Editing a minibinder against the sulfur transfer protein SirA

The target is the sulfur transfer protein SirA from Megamonas.

Target sequence: MEILDARGLSCPEPVIMLSKAMMSKENKYQMIVDSPTAKENVSNYGKKQGYNVNITEQNGEYTLTFTK

Starting minibinder: SSYLKKLRVDRLKDIFKEALKNGKEEEAAEAIRKLFGNVPEEKVDKLIKEFNKAVTLFRDFYEEIEDEDDSDDIFEDILDNFLNELLDEVD

Folding the sequences together gives this model.
């Protein structure tokens, strides 16, 4: 569906954006970030919320897929 | 050492929640300097700057979600994540 675009954002903004999106209580979300720190932060948050997290990397950008 | 980190996270969280309530950045900065008294001043100054910026972001965020049933749990999870990352910058 829609990918949450958090490129150029730093902690805590990507996690805040993800948490707002997850209020829709859907089974799948996707987010793109452009730093290893942001990738780690949103991945940890997604796992804590009970999601499985798949991460792909291309050209210094990380796409995370959160699924239940 | 993980015990010490947990104590510092807990103290930072108390300072953060107080700053959210009263908005007094100078009191938060002073409390942080006491907590990290033996850390180089340049690192502590950077930490205080990031901390106070985050207080504003989290206040706005909480106002957006406060009516949601699980808003307190969401807020705590994100705050814990942020403070742990902030502490890693000092260590």

All structures and binding effects described here come from computation, and none has been observed in an experiment.

What does R59→K, in helix 3 of the binder, do to the starting design?

Prediction: The mutant ranks about the same. Both side chains are positively charged and neither keeps in touch with the target. The starting design remains the running best.

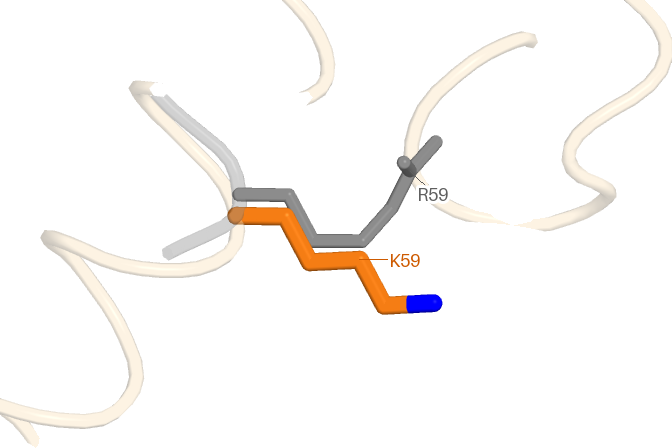
R59→K, with no target residue near enough to draw; close-ups show the old side chain in gray, the new one in orange and target residues in blue. Only one of the repeated predictions is pictured each time, with dashes for its possible hydrogen bonds; a bond that most other predictions lack is treated as absent in the text.

What happens with I74→V, in helix 4?

Prediction: Predicted affinity increases, and this mutant becomes the running best. Valine keeps isoleucine's branched, nonpolar shape with one carbon fewer. Both only graze the target's S19, M23 and Y45, so the contacts do not explain the gain.

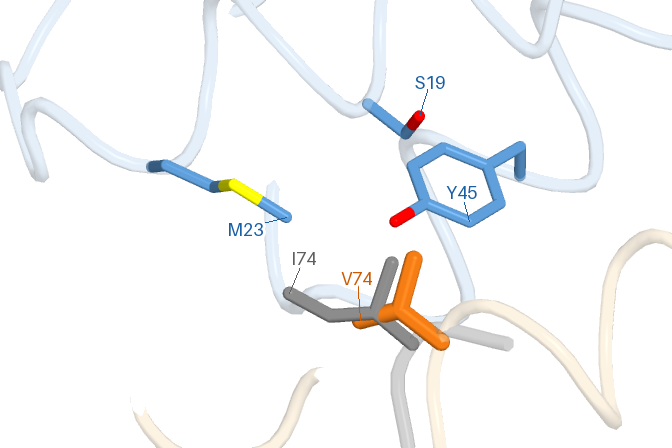
I74→V beside target residues S19, M23 and Y45.

How do F61→V and I65→W in helix 3 fare together with E68→M in the following loop?

Prediction: The calculation disfavors the mutant, and it is set aside. V61 meets the target's I16 and K20 as phenylalanine did, but with a smaller side chain. W65 leaves the target's M23 for I16 and S19, hydrogen bonding to the serine, while M68 also leaves M23 and just brushes Q49. The salt bridge to the target's K20 passes from binder E64 to D60. This rearranged face may fit less well, though no single edit can be blamed.

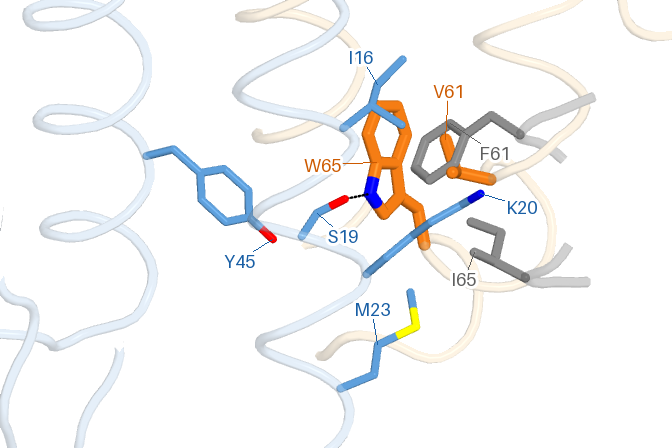
F61→V and I65→W with target residues I16, S19, K20, M23 and Y45.

What follows from combining E64→L, E68→K, D70→E and E85→S?

Prediction: The mutant ranks far worse and is dropped. In the running best, E64 forms a salt bridge with the target's K20, E68 lies against M23, D70 skims K25 and E85 touches C11. The mutant cannot be placed reliably on the target, so its new contacts are unknown. Removing acidic groups near the target's lysines could contribute, but the edits cannot be separated.

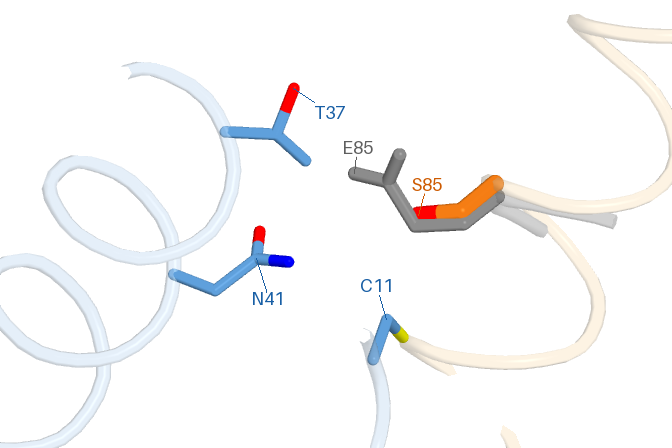
E85→S near target residues C11, T37 and N41, with the mutant laid onto the earlier design's pose.

What is the effect of L57→S, in helix 3?

Prediction: Predicted affinity decreases, so leucine stays. L57 rests against the target's P12 and E13; serine still touches P12 and offers its hydroxyl to E13 in a hydrogen bond. Other contacts shift too, with binder I78 moving from the target's I16 to S19. In this setting, the new bond apparently does not repay the lost nonpolar surface.

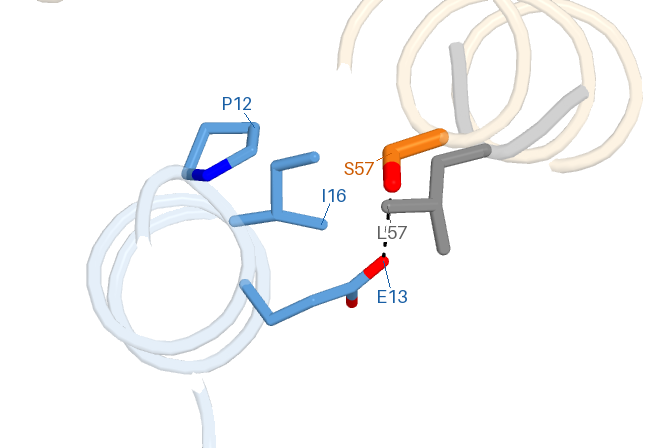
L57→S with target residues P12, E13 and I16.

How does the binder respond to D70→A, in the loop between helices 3 and 4?

Prediction: This edit is predicted to diminish binding greatly and is not kept. The binding arrangement becomes uncertain, although D70 had only a glancing contact with the target's K25. That contact hardly explains so large an effect. Aspartate may supply longer-range attraction to the lysine or help shape the loop.

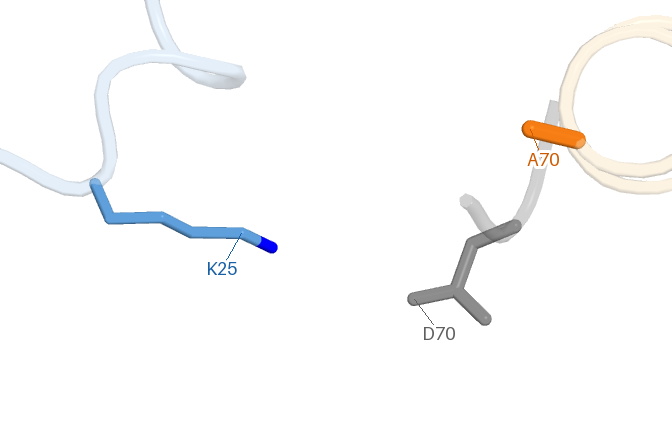
D70→A near target residue K25, with the mutant laid onto the earlier design's pose.

And I78→W, in helix 4?

Prediction: The mutant is strongly disfavored by the calculation and is discarded. I78 nestles against the target's V15, I16 and Y45, whereas the tryptophan mutant yields no trustworthy complex. The large, rigid indole probably overfills a space suited to a compact aliphatic side chain.

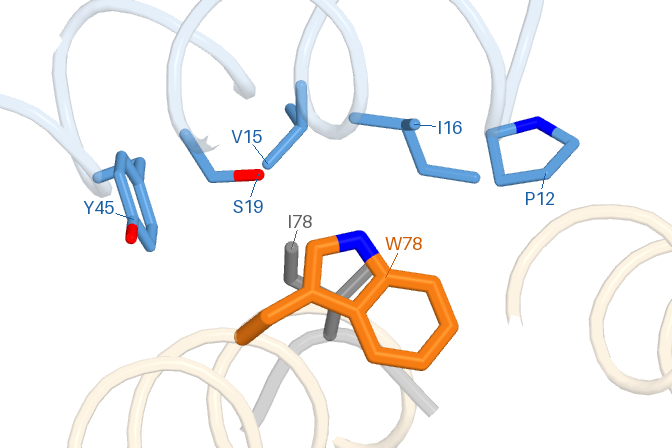
I78→W among target residues P12, V15, I16, S19 and Y45.

What comes of L57→W, F61→M, E64→Q and E68→D together?

Prediction: Predicted affinity decreases sharply, leaving the running best unchanged. The original residues line up along the target, L57 at P12 and E13, F61 at I16 and K20, E64 at K20 and E68 at M23. No dependable placement emerges for the mutant. Added bulk at 57, the missing ring at 61 and the lost charge at 64 are all possible causes.

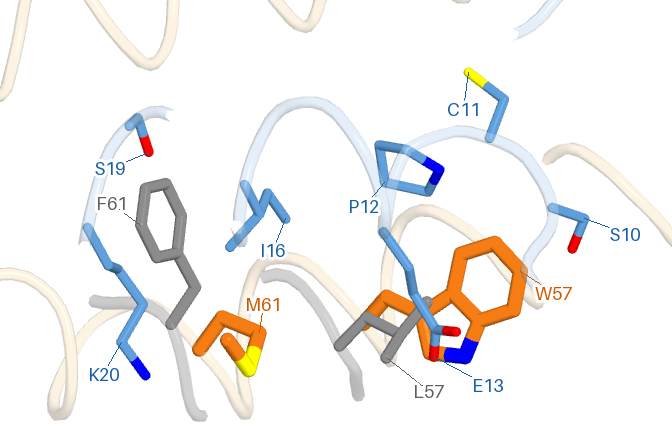
F61→M and L57→W with target residues including P12, E13, I16 and K20.

How does the combination of K5→R in helix 1, E30→R in helix 2 and F58→L in helix 3 perform?

Prediction: It ranks better, and all three edits enter the running best. Positions 5 and 30 stay clear of the target before and after. F58 touched the target's P12, while L58 reaches I16, and binder A54 now meets P12. Binder D70 also gains a salt bridge to K25, and D77 a hydrogen bond to Q49. The smaller leucine may let the helices settle more closely, but its contribution is not isolated.

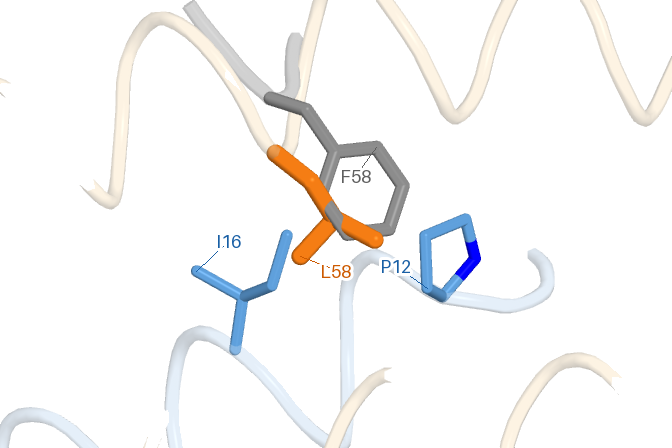
F58→L with target residues P12 and I16.

What does L57→S do in this new running best?

Prediction: The calculation disfavors it, and L57 is retained. Serine again keeps the contact with the target's P12 and exchanges leucine's packing against E13 for a hydrogen bond. The trade still seems unprofitable in this background.

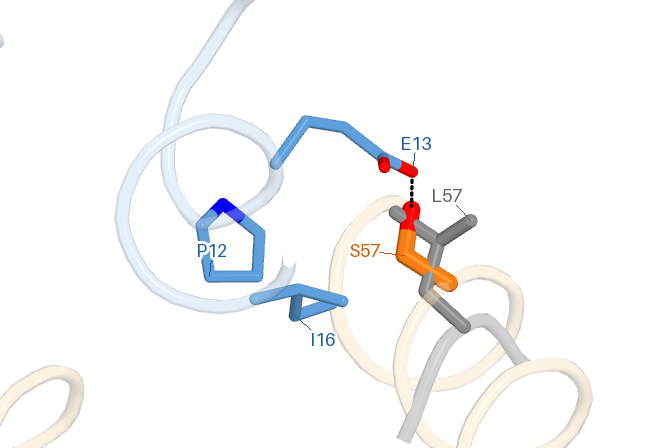
L57→S beside target residues P12, E13 and I16.

What about E85→S on its own, in helix 4?

Prediction: The edit is predicted to boost binding greatly and is carried forward. Glutamate lay against the target's C11 and T37; serine instead hydrogen bonds to N41. Binder K53 gains a hydrogen bond to the target's S10 and a salt bridge to E13, while binder D77 loses its salt bridge to K48. A short, neutral hydroxyl side chain seems to suit this spot. The same edit was part of an earlier, strongly disfavored mutant, showing how a group can mask a useful change.

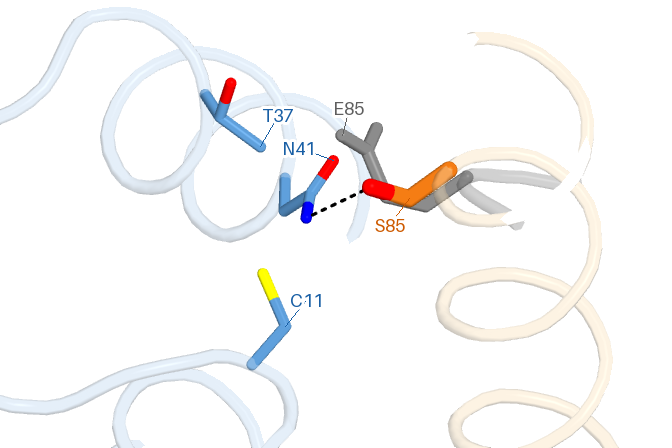
E85→S with target residues C11, T37 and N41.

With S85 in place, how does L57→S fare?

Prediction: Predicted affinity is essentially unchanged, and the edit is not adopted. S57 hydrogen bonds to the target's E13 but gives up P12, which binder L58 now touches. Binder K53 loses its salt bridge to E13, and binder D88 comes near the like-charged target E40. Gains and losses may cancel here, so the cost of this edit evidently depends on the rest of the binder.

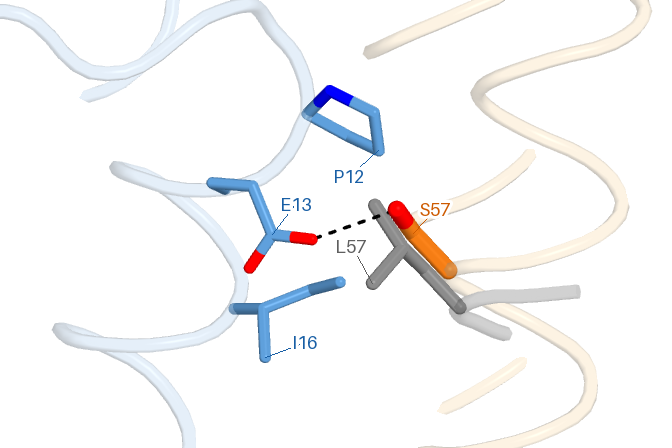
L57→S near target residues P12, E13 and I16.

What does S85→Q do?

Prediction: The mutant ranks worse, so serine stays. Glutamine spreads over the target's C11, T37 and N41 but lacks serine's hydrogen bond. Binder N81 loses its packing against N41, although D77 regains its salt bridge to K48. Since neutral glutamine and charged glutamate both trail serine, length probably matters at this position.

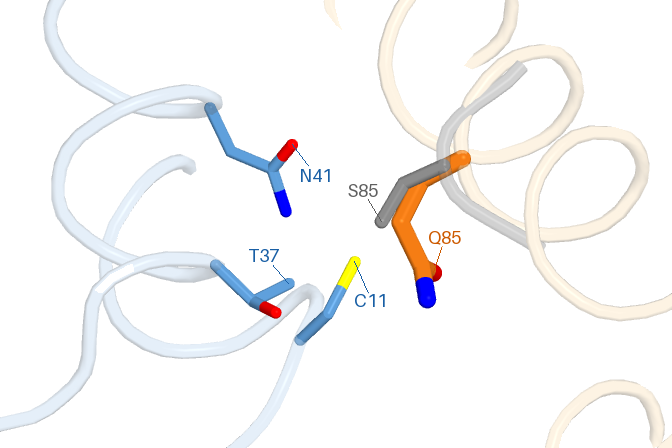
S85→Q with target residues C11, T37 and N41.

How do L57→F, L58→M and F61→I, all in helix 3, work out?

Prediction: Together they are predicted to diminish binding severely, and none is kept. L57, L58 and F61 cover the target's P12, E13, I16 and K20; once they are replaced, the calculation cannot settle on a complex. All the replacements are nonpolar, which suggests that this patch needs a particular shape as well as hydrophobicity.

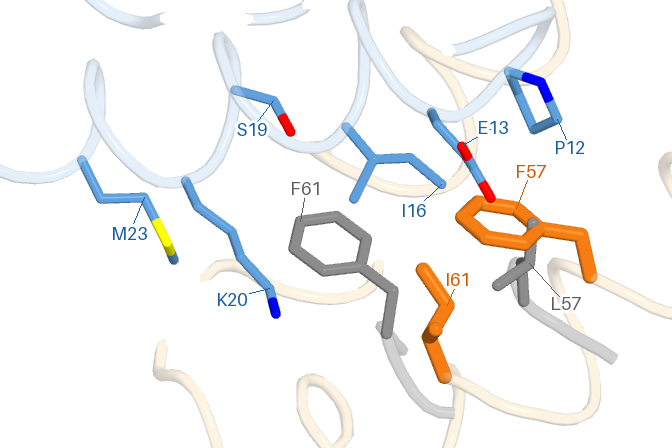
L57→F and F61→I with target residues including P12, E13, I16 and K20.

What is the result of D10→K, in helix 1?

Prediction: The ranking hardly moves, and the running best stands. Neither side chain makes lasting contact with the target, which probably explains why a charge reversal is tolerated.

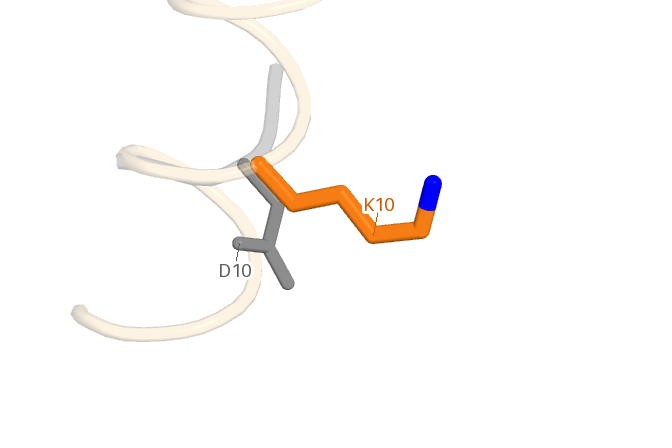
D10→K, with no target residue close enough to draw.

What happens when I48→V and L57→S in helix 3 are joined by I78→V in helix 4?

Prediction: The calculation shows no clear preference, and the edits are left out. Binder position 48 is away from the interface. S57 touches the target's P12 and hydrogen bonds to E13, while V78 keeps V15 and Y45 but lets go of S19. Binder L58, E64 and V74 gain packing against P12, K20 and M23 respectively, perhaps offsetting the loss of K53's bonds to S10 and E13.

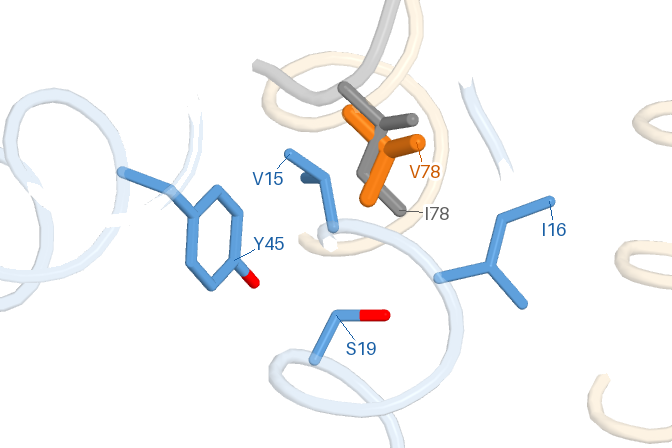
I78→V with target residues V15, I16, S19 and Y45.

How does F82→T, in helix 4, compare?

Prediction: It ranks about level with the running best, which keeps F82. Threonine touches the target's C11 and P12 just as phenylalanine does, so an aromatic ring appears unnecessary here.

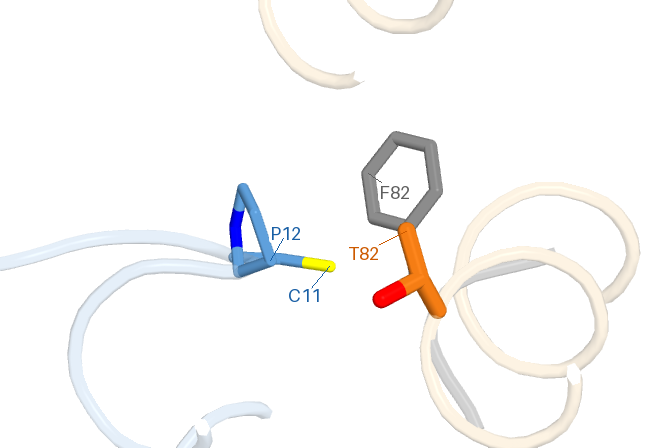
F82→T with target residues C11 and P12.

What do K17→Y in helix 1, L57→S, E68→K and I78→V do together?

Prediction: The mutant is favored by the calculation, and all four edits are kept. Position 17 does not engage the target, and K68 lies against the target's M23 as glutamate did. S57 bonds to E13 beside P12, V78 holds V15 and Y45, and the surrounding gains and losses match those of the mutant combining I48→V, L57→S and I78→V. That mutant only drew level, so the advantage may come from K17→Y, E68→K or keeping I48. The contacts do not say which.

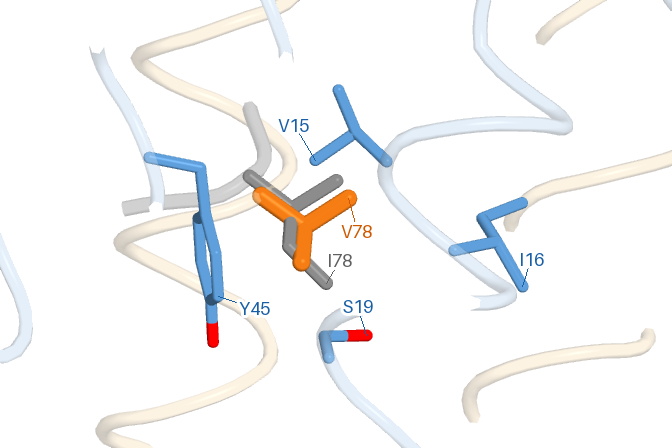
I78→V beside target residues V15, I16, S19 and Y45.

This last mutant is the best overall, ranking far better than the starting design with a confidently predicted interface. It carries K5→R, K17→Y, E30→R, L57→S, F58→L, E68→K, I74→V, I78→V and E85→S.

Final minibinder: SSYLRKLRVDRLKDIFYEALKNGKEEEAARAIRKLFGNVPEEKVDKLIKEFNKAVTSLRDFYEEIEDKDDSDDVFEDVLDNFLNSLLDEVD

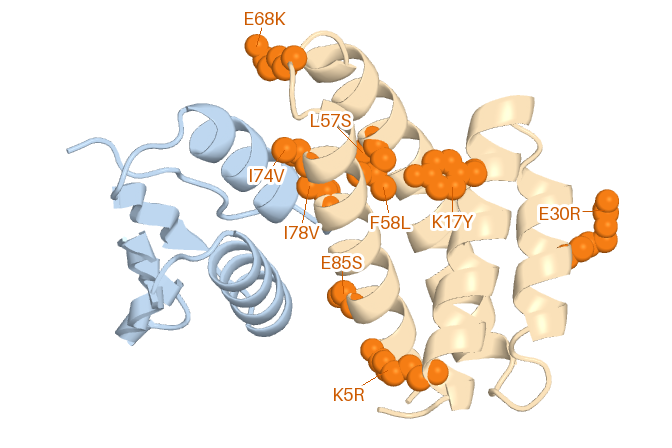
The final complex, with the target in pale blue, the binder in pale orange and side chains that differ from the start as orange spheres.

The predictions favor a binder whose helices 3 and 4 cover the target's P12, V15, I16, M23 and Y45 with well-fitted nonpolar side chains. On the binder, that means L58 and F61 at I16, I65 and V74 at M23, and isoleucine or valine at 78 against V15 and Y45. Beside P12, position 82 accepts phenylalanine or threonine, and position 57 takes leucine or, in the right background, serine bonding to E13.

Around this patch, the predictions favor a short serine at binder position 85 to hydrogen bond with the target's N41, the clearest gain from a single edit. Binder N81 also bonds to the backbone of N41, and acidic E64, D70 and D77 face the target's K20, K25 and K48, though of these only D70 was tested alone. The changes to avoid are tryptophan at 78, alanine at 70 and long side chains at 85. Reshaping the helix 3 face also calls for caution: every mutant that replaced F61 was disfavored, although each carried other edits too.